The target is a bacterial protein of the thioesterase family. Its binding site combines the face of a β-sheet with a short helix and the tail that follows it at the C-terminus.

Target sequence: MFSTSISPRFCDTDALGHINNTVLPVWFLEGREDILRIFNPSLKTEDVSLVLAKIEIEYLGEIFFGREVEIRTFVLRIGTSSILVGQEAWQDQQLRSTATATMVNFDKHTRKSIPIPAEIRKRLAPYLLEAEG

The binder is a three-helix miniprotein of 75 residues, with this starting sequence: SEAAAVAAMKKRLLAAGLKPEDLSENEPIIERWLRHAERKLRKTTDPKRRKKLKKFIRALRRGLKATREVKAELQ

Here is the predicted structure of the unmutated complex.
């Protein structure tokens, strides 16, 4: 899995010291950077981009300012032109949130999805948790 | 077959160079996501979504089996 450390910001807190859940999509995006770099090592916007088609987030517990959050990122499925990414947000050794992100390998010029190249599939394989059948 | 799918994943895990530590890290993740998916299946009534969830659950169960078997073989 990939691991990303997040330091919650005070400006994202409510009056009770809880982190506003609206920041979690951004933290999950930061957690996906390693996958984005597999598709595009420079992260420069060029001919092909991996686009977010859907994200589903489950909020399981409160996240607090003043302690680090670990974002865990792994691959749940690799389709022909899409990947299903699973993510977890941990604080105080407790699972606070989960996400699934559906991302599509997309050609901006043709405005169509394109197959994930075999070399990229090979680079993703260490992080793939399911057995295709 | 299920056995063929598990065997194919075991080959993939070995070819990726995963170590026992990586497999020990992955195993509880797969177990949590199986529990999440099974809970979601119990709440889902739409036949099309249920079919997709069942397929996902089977794929994760195969992944868990392959992960456990490779971990045991490397020890």
């Amino acid at each position: 899995m990939f691991s990303t450390s997040i330091s919650p910001r005070f400006c994202d807190t409510d009056a009770l010291g809880h982190i506003n859940n609206t920041v979690l999509p951004v933290w999950f995006l930061e957690g996906r950077e390693d996958i984005l770099r597999i598709f595009n090592p420079s992260l420069k916007t060029e001919d092909v981009s991996l686009v977010l088609a859907k994200i589903e987030i489950e909020y399981l517990g409160e996240i607090f300012f003043g302690r680090e959050v670990e974002i865990r990122t792994f691959v749940l499925r690799i389709g022909t032109s899409s990947i299903l990414v699973g993510q977890e947000a941990w604080q105080d050794q407790q699972l606070r949130s989960t996400a699934t992100a559906t991302m599509v390998n997309f050609d901006k010029h043709t405005r169509k999805s394109i197959p994930i190249p075999a070399e990229i599939r090979k680079r993703l394989a260490p992080y793939l948790l399911e057995a295709e059948g | 077959s299920e056995a063929a799918a598990v065997a194919a994943m075991k080959k993939r895990l070995l070819a990726a160079g995963l170590k026992p530590e990586d497999l020990s890290e992955n195993e509880p993740i797969i177990e949590r996501w199986l529990r999440h998916a099974e809970r979601k299946l119990r709440k889902t009534t739409d036949p099309k979504r249920r079919k997709k969830l069942k397929k996902f659950i089977r794929a994760l169960r195969r992944g868990l089996k392959a992960t456990r078997e490779v971990k045991a073989e490397l020890q």

Structures and binding changes alike are computed, not measured, and reflect how a predictive model judges each variant's interface.

At the start, binder helix 2 lies across the sheet, with W33 against target F74 and L76 and R32 forming a salt bridge to target E88. Helices 1 and 3 meet the target's C-terminal stretch, A125 to A131. Each mutant is made from, and compared with, the best design so far, called the parent sequence. Residues belong to the binder unless marked as the target's.

The first mutant, F56I in helix 3, is predicted to be strongly deleterious. F56 rests against target L76, and with isoleucine the binder can no longer be placed reliably. A shorter, β-branched side chain may fit this spot poorly in an otherwise unchanged binder, though one lost contact hardly explains so large an effect.

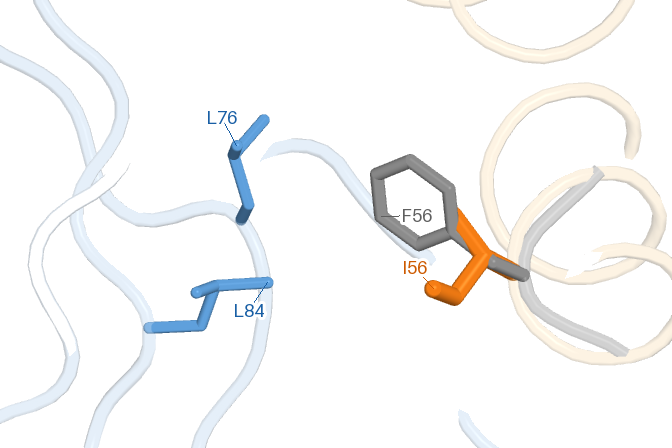
F56I is overlaid on the parent pose near target L76 and L84, with the old side chain gray, the new one orange and target residues blue. The close-ups each come from a single predicted structure, whose polar contacts are dashed; the text counts only contacts that most of the models share.

A59G, also in helix 3, is predicted to improve binding. Glycine gives up alanine's contact with target E130 but keeps the backbone hydrogen bond to target A131, and F56 now reaches target L84. Removing the methyl group may let the tail settle more comfortably against the helix. This mutant becomes the parent sequence.

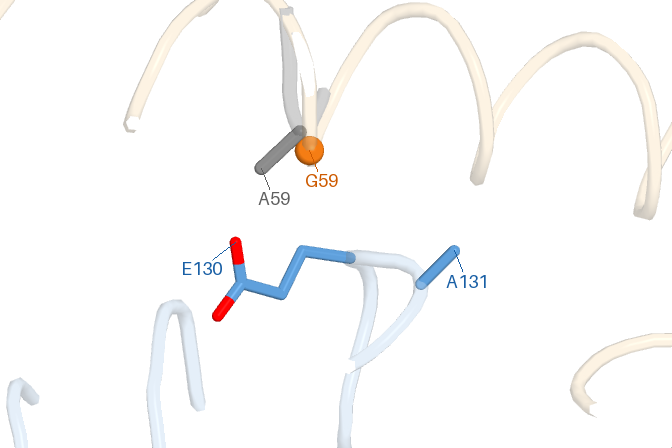
A59G is shown beside target E130 and A131.

Together, L18I, I29Q and L60P are predicted to impair binding severely, and no dependable complex emerges. In the parent, loop residue L18 grazes target P126, I29 lies against target M1, F74 and L129, and L60 meets target L129 and E130. Glutamine brings a polar amide into a greasy patch, and proline probably disrupts helix 3. Either could be responsible.

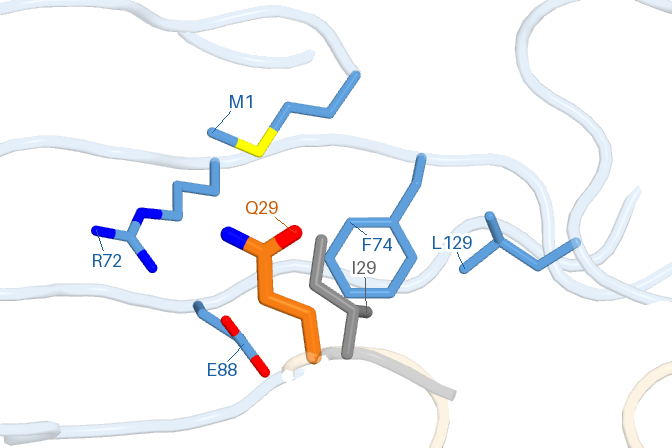
I29Q is overlaid on the parent pose near target M1, F74 and L129.

The combination of R32N, W33N and K55E is also predicted to be highly deleterious. The binder's position becomes uncertain. Asparagine is too small to replace W33 across target F74, L76, G86, T98 and T100, and it cannot reproduce the salt bridge from R32 to target E88. K55E might relieve repulsion from target R77, but any such benefit is hidden.

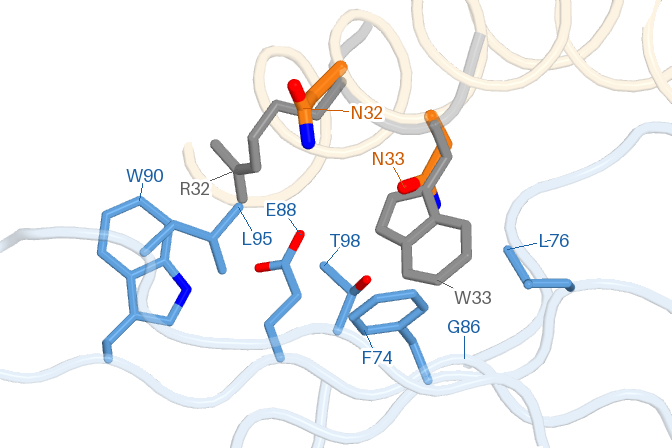
W33N and R32N are overlaid on the parent pose near target F74, L76, E88 and W90.

M9L, in helix 1, is predicted to impair binding greatly. Methionine runs along target L129, E130 and A131, whereas leucine reaches only A131. R12 also loses its hydrogen bonds to the backbone of target A125 and L128, and L60 leaves target E130. In this parent, the branched side chain appears to disturb how neighboring residues hold the tail.

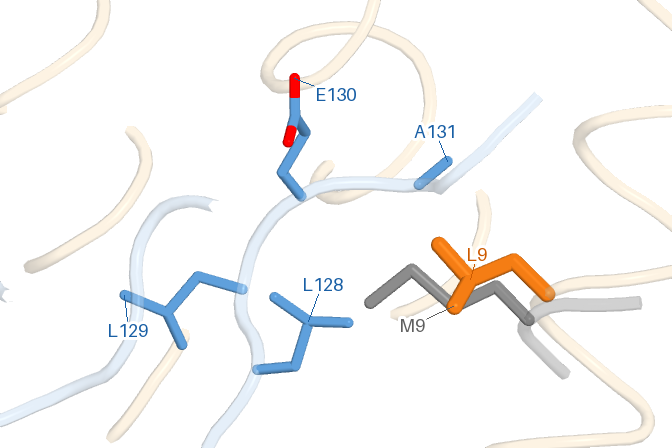
M9L is shown along target residues L128 to A131.

The mutant carrying L18V, E25V and F56V is predicted to be neutral, and the parent sequence is retained. V18 loses a marginal contact with target P126, and V25 still meets target M1. V56 leaves target L76 and only brushes target R77 and L84, while K55 gains contact with that arginine. The ring at 56 is therefore dispensable in at least one context, perhaps because other changes compensate.

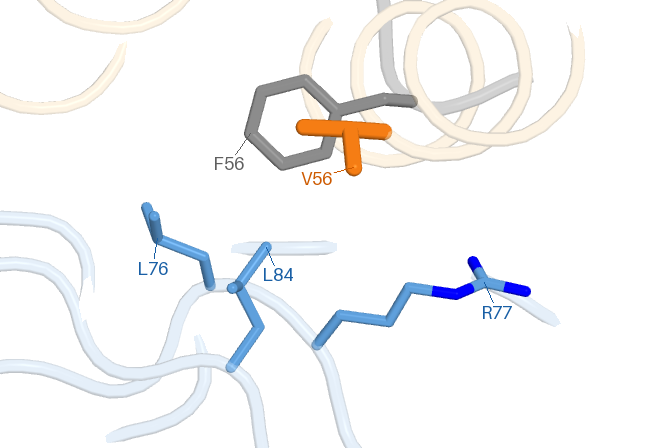
F56V is shown with target L76, R77 and L84.

For R32H, F56W and R62F together, the predicted effect is strongly deleterious. W56 keeps its predecessor's contacts and adds a hydrogen bond to the backbone of target L76, while position 62 stays peripheral. H32, however, loses the salt bridge to target E88 and the contact with target W90, and helix 2 loses its hold on target M1. Losing the long, charged arginine is a plausible cause, but it is not tested alone.

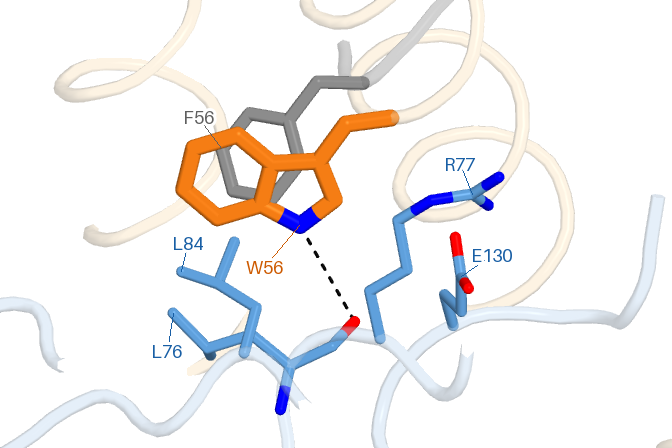
F56W is shown among target L76, R77, L84 and E130.

Pairing D22Q with R62M is predicted to impair binding sharply, leaving no well-defined complex. D22 has no stable target contact in the parent, and R62 only skims target A131, so the contacts do not explain this result.

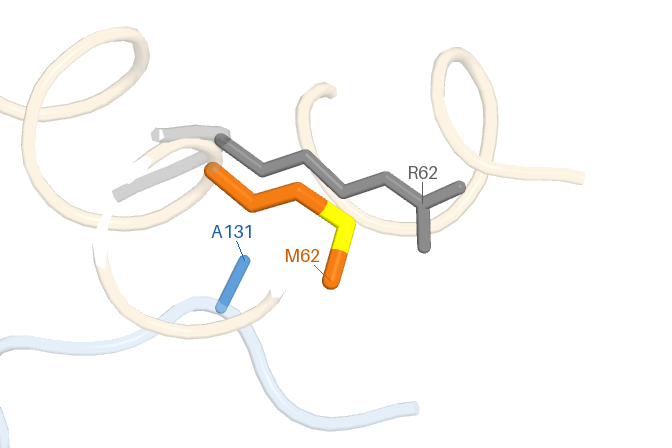
R62M is overlaid on the parent pose beside target A131.

N26H, F56V and L60I are jointly predicted to be very deleterious, with no reliable placement of the binder. N26 and L60 both lie against target L129 in the parent. Since F56V has already appeared in a neutral mutant, suspicion falls on the altered shapes around that leucine, although the mutations cannot be separated.

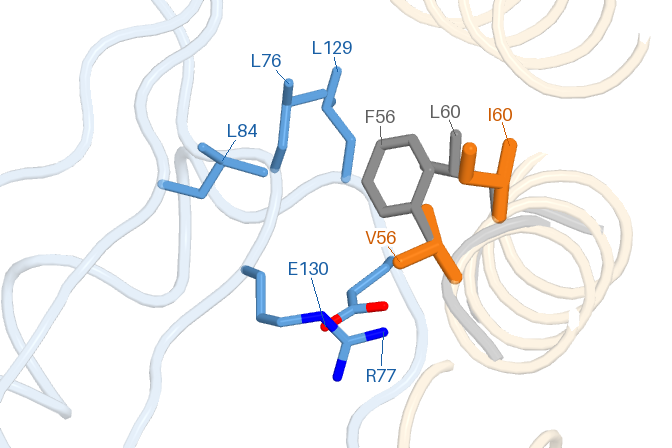
F56V and L60I are overlaid on the parent pose near target L76, L84, L129 and E130.

G59K with G63I is predicted to impair binding severely. G59 makes a backbone hydrogen bond to target A131, and G63 lightly touches target L129 to A131. Side chains at these positions probably fill space that the tail needs, which would account for the mutant's uncertain placement.

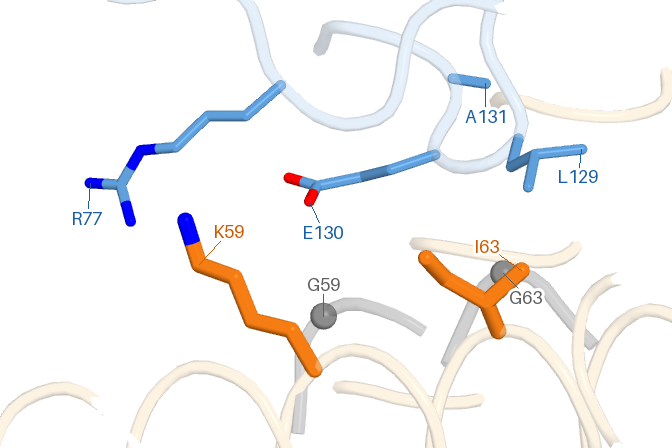
G59K and G63I are shown with target R77, L129, E130 and A131.

L13Y, in helix 1, is predicted to be deleterious. Leucine makes no lasting target contact, and tyrosine adds a hydrogen bond to the backbone of target L128. At the same time, R12 loses its bonds to the backbone of target A125 and L128. Tyrosine and arginine seem to compete for the same stretch of chain.

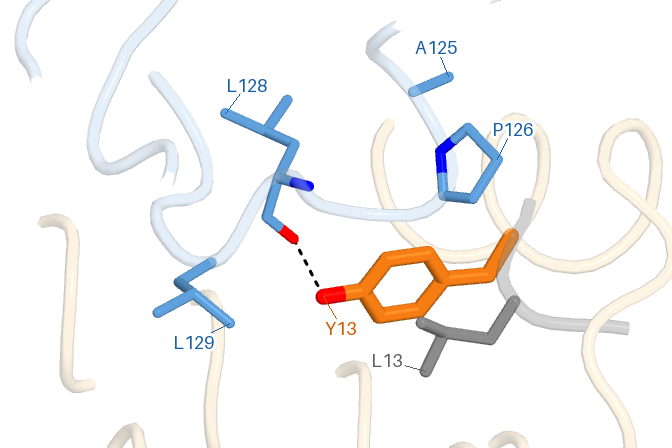
L13Y is shown beside target A125, P126, L128 and L129.

Combining M9V and A16L is predicted to be strongly deleterious. Valine retains only a faint contact with target A131, and L16 trades alanine's contact with target P126 for a glancing one with target A125. The binder shifts, and R12 again loses its bonds to target A125 and L128. Less reach at one position and more bulk at the other may displace helix 1.

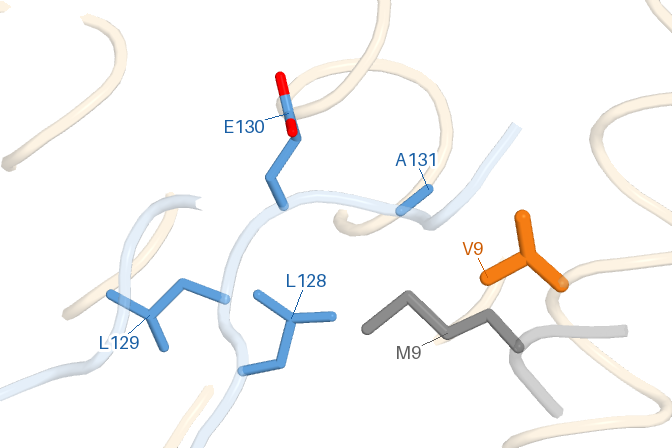
M9V is shown along target residues L128 to A131.

On its own, D22Q is predicted to impair binding greatly, again leaving the complex ill defined. This mutation is thus enough to account for the earlier result with R62M. D22 has no steady partner on the target here, so its role may be indirect. Aspartate often stabilizes the beginning of a helix and could do so for helix 2.

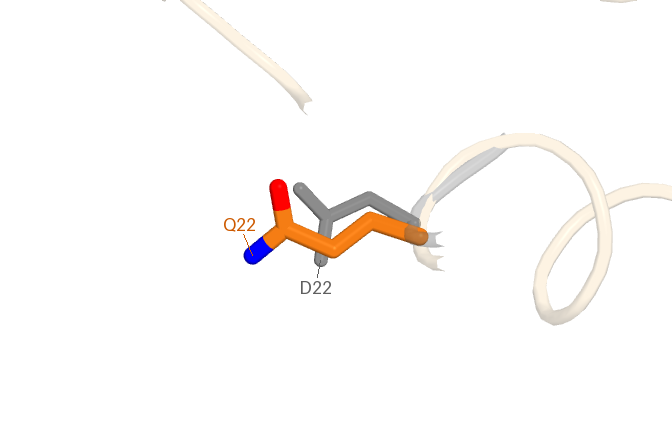
D22Q is overlaid on the parent pose, with no target residue close enough to draw.

R12M together with E25D is predicted to be beneficial. Methionine cannot make arginine's hydrogen bonds to the target backbone, but it still lies against target A125 and L128. D25 keeps the contact with target M1 and adds a hydrogen bond to its backbone. A5, M9 and L13 gain contacts with target E132, L128 and A125, respectively, while A16 leaves target P126 and F56 leaves target L84. Closer seating of helix 1 and the new bond may both contribute. Both mutations enter the parent sequence.

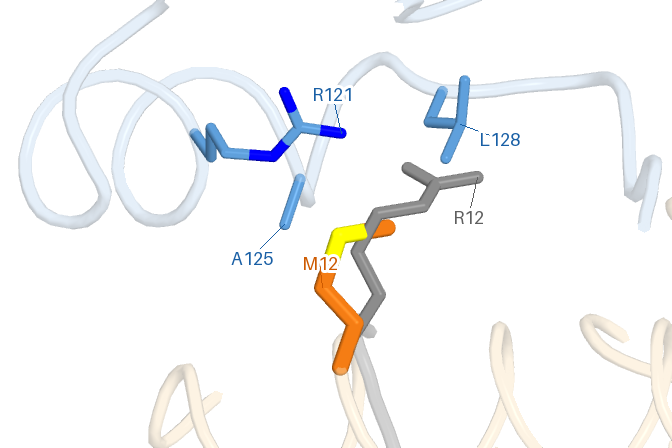
R12M is shown near target R121, A125 and L128, with the old binder overlaid on the new pose.

L23Y and H36M, both in helix 2, are predicted to impair binding severely, and the binder finds no dependable position. In the parent, L23 touches target P126 and H36 hydrogen bonds to target E58. Methionine cannot replace that polar link, and tyrosine may crowd the proline, but their shares of the effect are unknown.

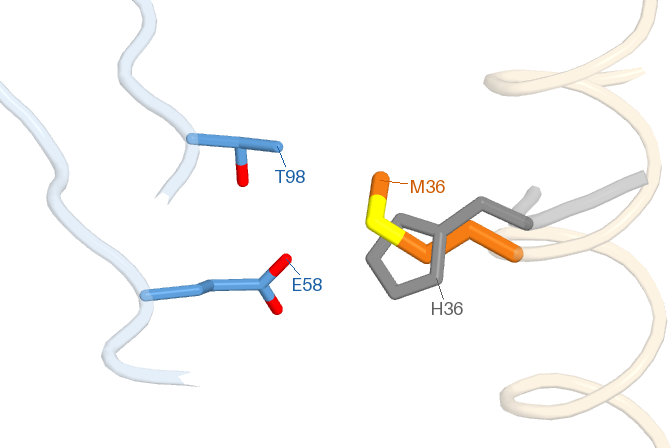
H36M is overlaid on the parent pose near target E58 and T98.

The mutant with M9L, L13Y and L18A is predicted to improve binding. L9 keeps contact with target L128 and A131 but leaves target L129 and E130. Y13 rests on target A125 and P126 and hydrogen bonds to the backbone of target L128. A18 only grazes target P126, while A16 now meets target K122 and P126. L23 loses its contact with that proline, and D25 its bond to target M1.

M9L and L13Y are each predicted to be deleterious in the earlier parent, where both cost R12 hydrogen bonds. With methionine at 12, those bonds are no longer there to lose. This may explain the reversal, although L18A or the pairing itself could also matter. All three mutations are carried forward.

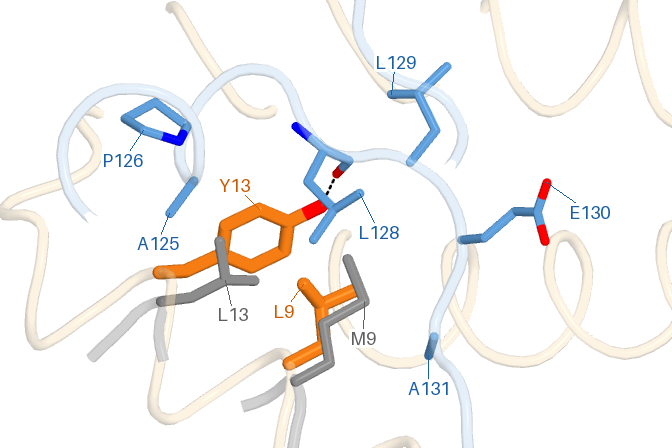
M9L and L13Y are shown with target A125, P126 and L128 to A131.

L9K with D25H is predicted to be deleterious. Lysine keeps leucine's contacts and adds hydrogen bonds to the backbone of target L128 and E130, while position 25 remains at the fringe of target M1. However, A5 no longer lies against target A131, nor H36 against target E58. The new bonds may not repay the cost of partly burying a charge.

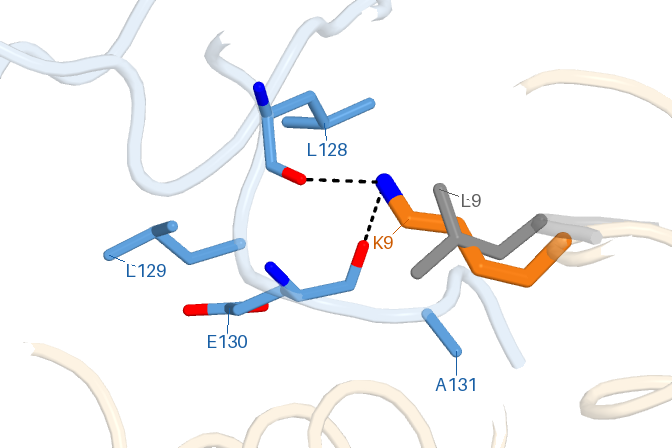
L9K is shown along target residues L128 to A131.

G59F is predicted to impair binding greatly. The backbone hydrogen bond to target A131 survives and the ring adds contacts with target E130, A131 and E132, but A5 loses its contact with target A131. As with alanine here, a side chain probably keeps the tail from its preferred position, so more contact need not mean a better fit.

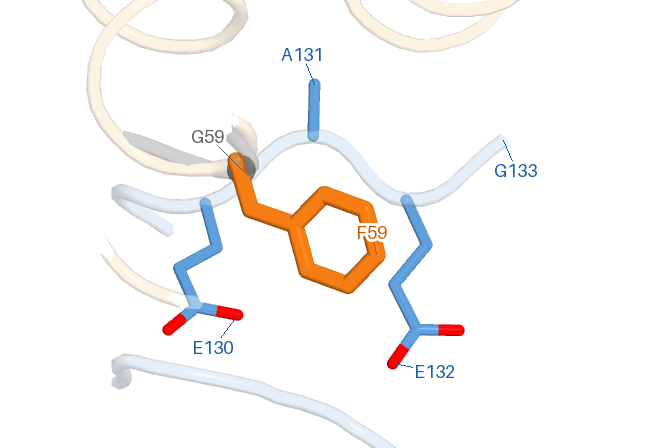
G59F is shown beside target residues E130 to G133.

Introducing L9F, D22Q and F56H together is predicted to be highly deleterious, and no reliable complex results. In the parent, L9 meets target L128 and A131, D22 now touches target P126, and F56 lies against target L76 and E130. D22Q is a likely contributor given its earlier effect alone, though added bulk at 9 and polarity at 56 may also count.

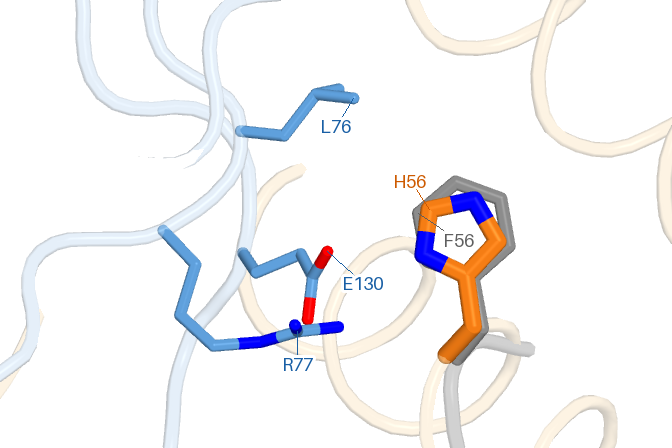
F56H is overlaid on the parent pose near target L76, R77 and E130.

The best design overall carries M9L, R12M, L13Y, L18A, E25D and A59G. Its interface is modelled with confidence, and it is predicted to bind far better than the starting design.

Final sequence: SEAAAVAALKKMYLAAGAKPEDLSDNEPIIERWLRHAERKLRKTTDPKRRKKLKKFIRGLRRGLKATREVKAELQ

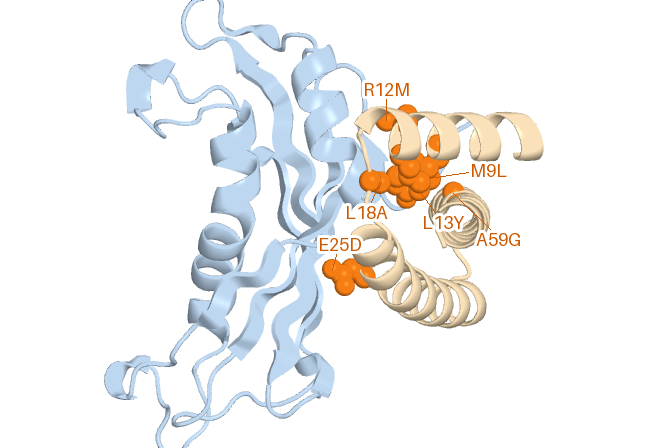
The final complex has the target in pale blue and the binder in pale orange, with side chains that differ from the start as orange spheres.

Against this target, the predictions favor a binder that covers the sheet while cradling the C-terminal helix and tail. On the sheet, they favor a large aromatic residue at 33 over target F74 and L76, with hydrophobic I29 alongside and R32, H36 and K40 as polar partners for target E88 and E58. The evidence for these comes from modelled contacts and combined mutations. Phenylalanine is the best-supported choice at 56, although valine is tolerated in one combination.

Along the target's helix and tail, the predictions favor uncharged L9, M12 and Y13 as a set, with tyrosine bonding to the target backbone and small alanines at 5 and 16. They also favor keeping N26, I30 and L60 around target L129 and E130, aspartate at 22, and glycine at 59 and probably 63. The changes to avoid are bulk at 59, glutamine at 22, and leucine at 9 or tyrosine at 13 while arginine remains at 12. A charge at 9 and small polar replacements for the hydrophobic residues on the sheet also appear unfavorable.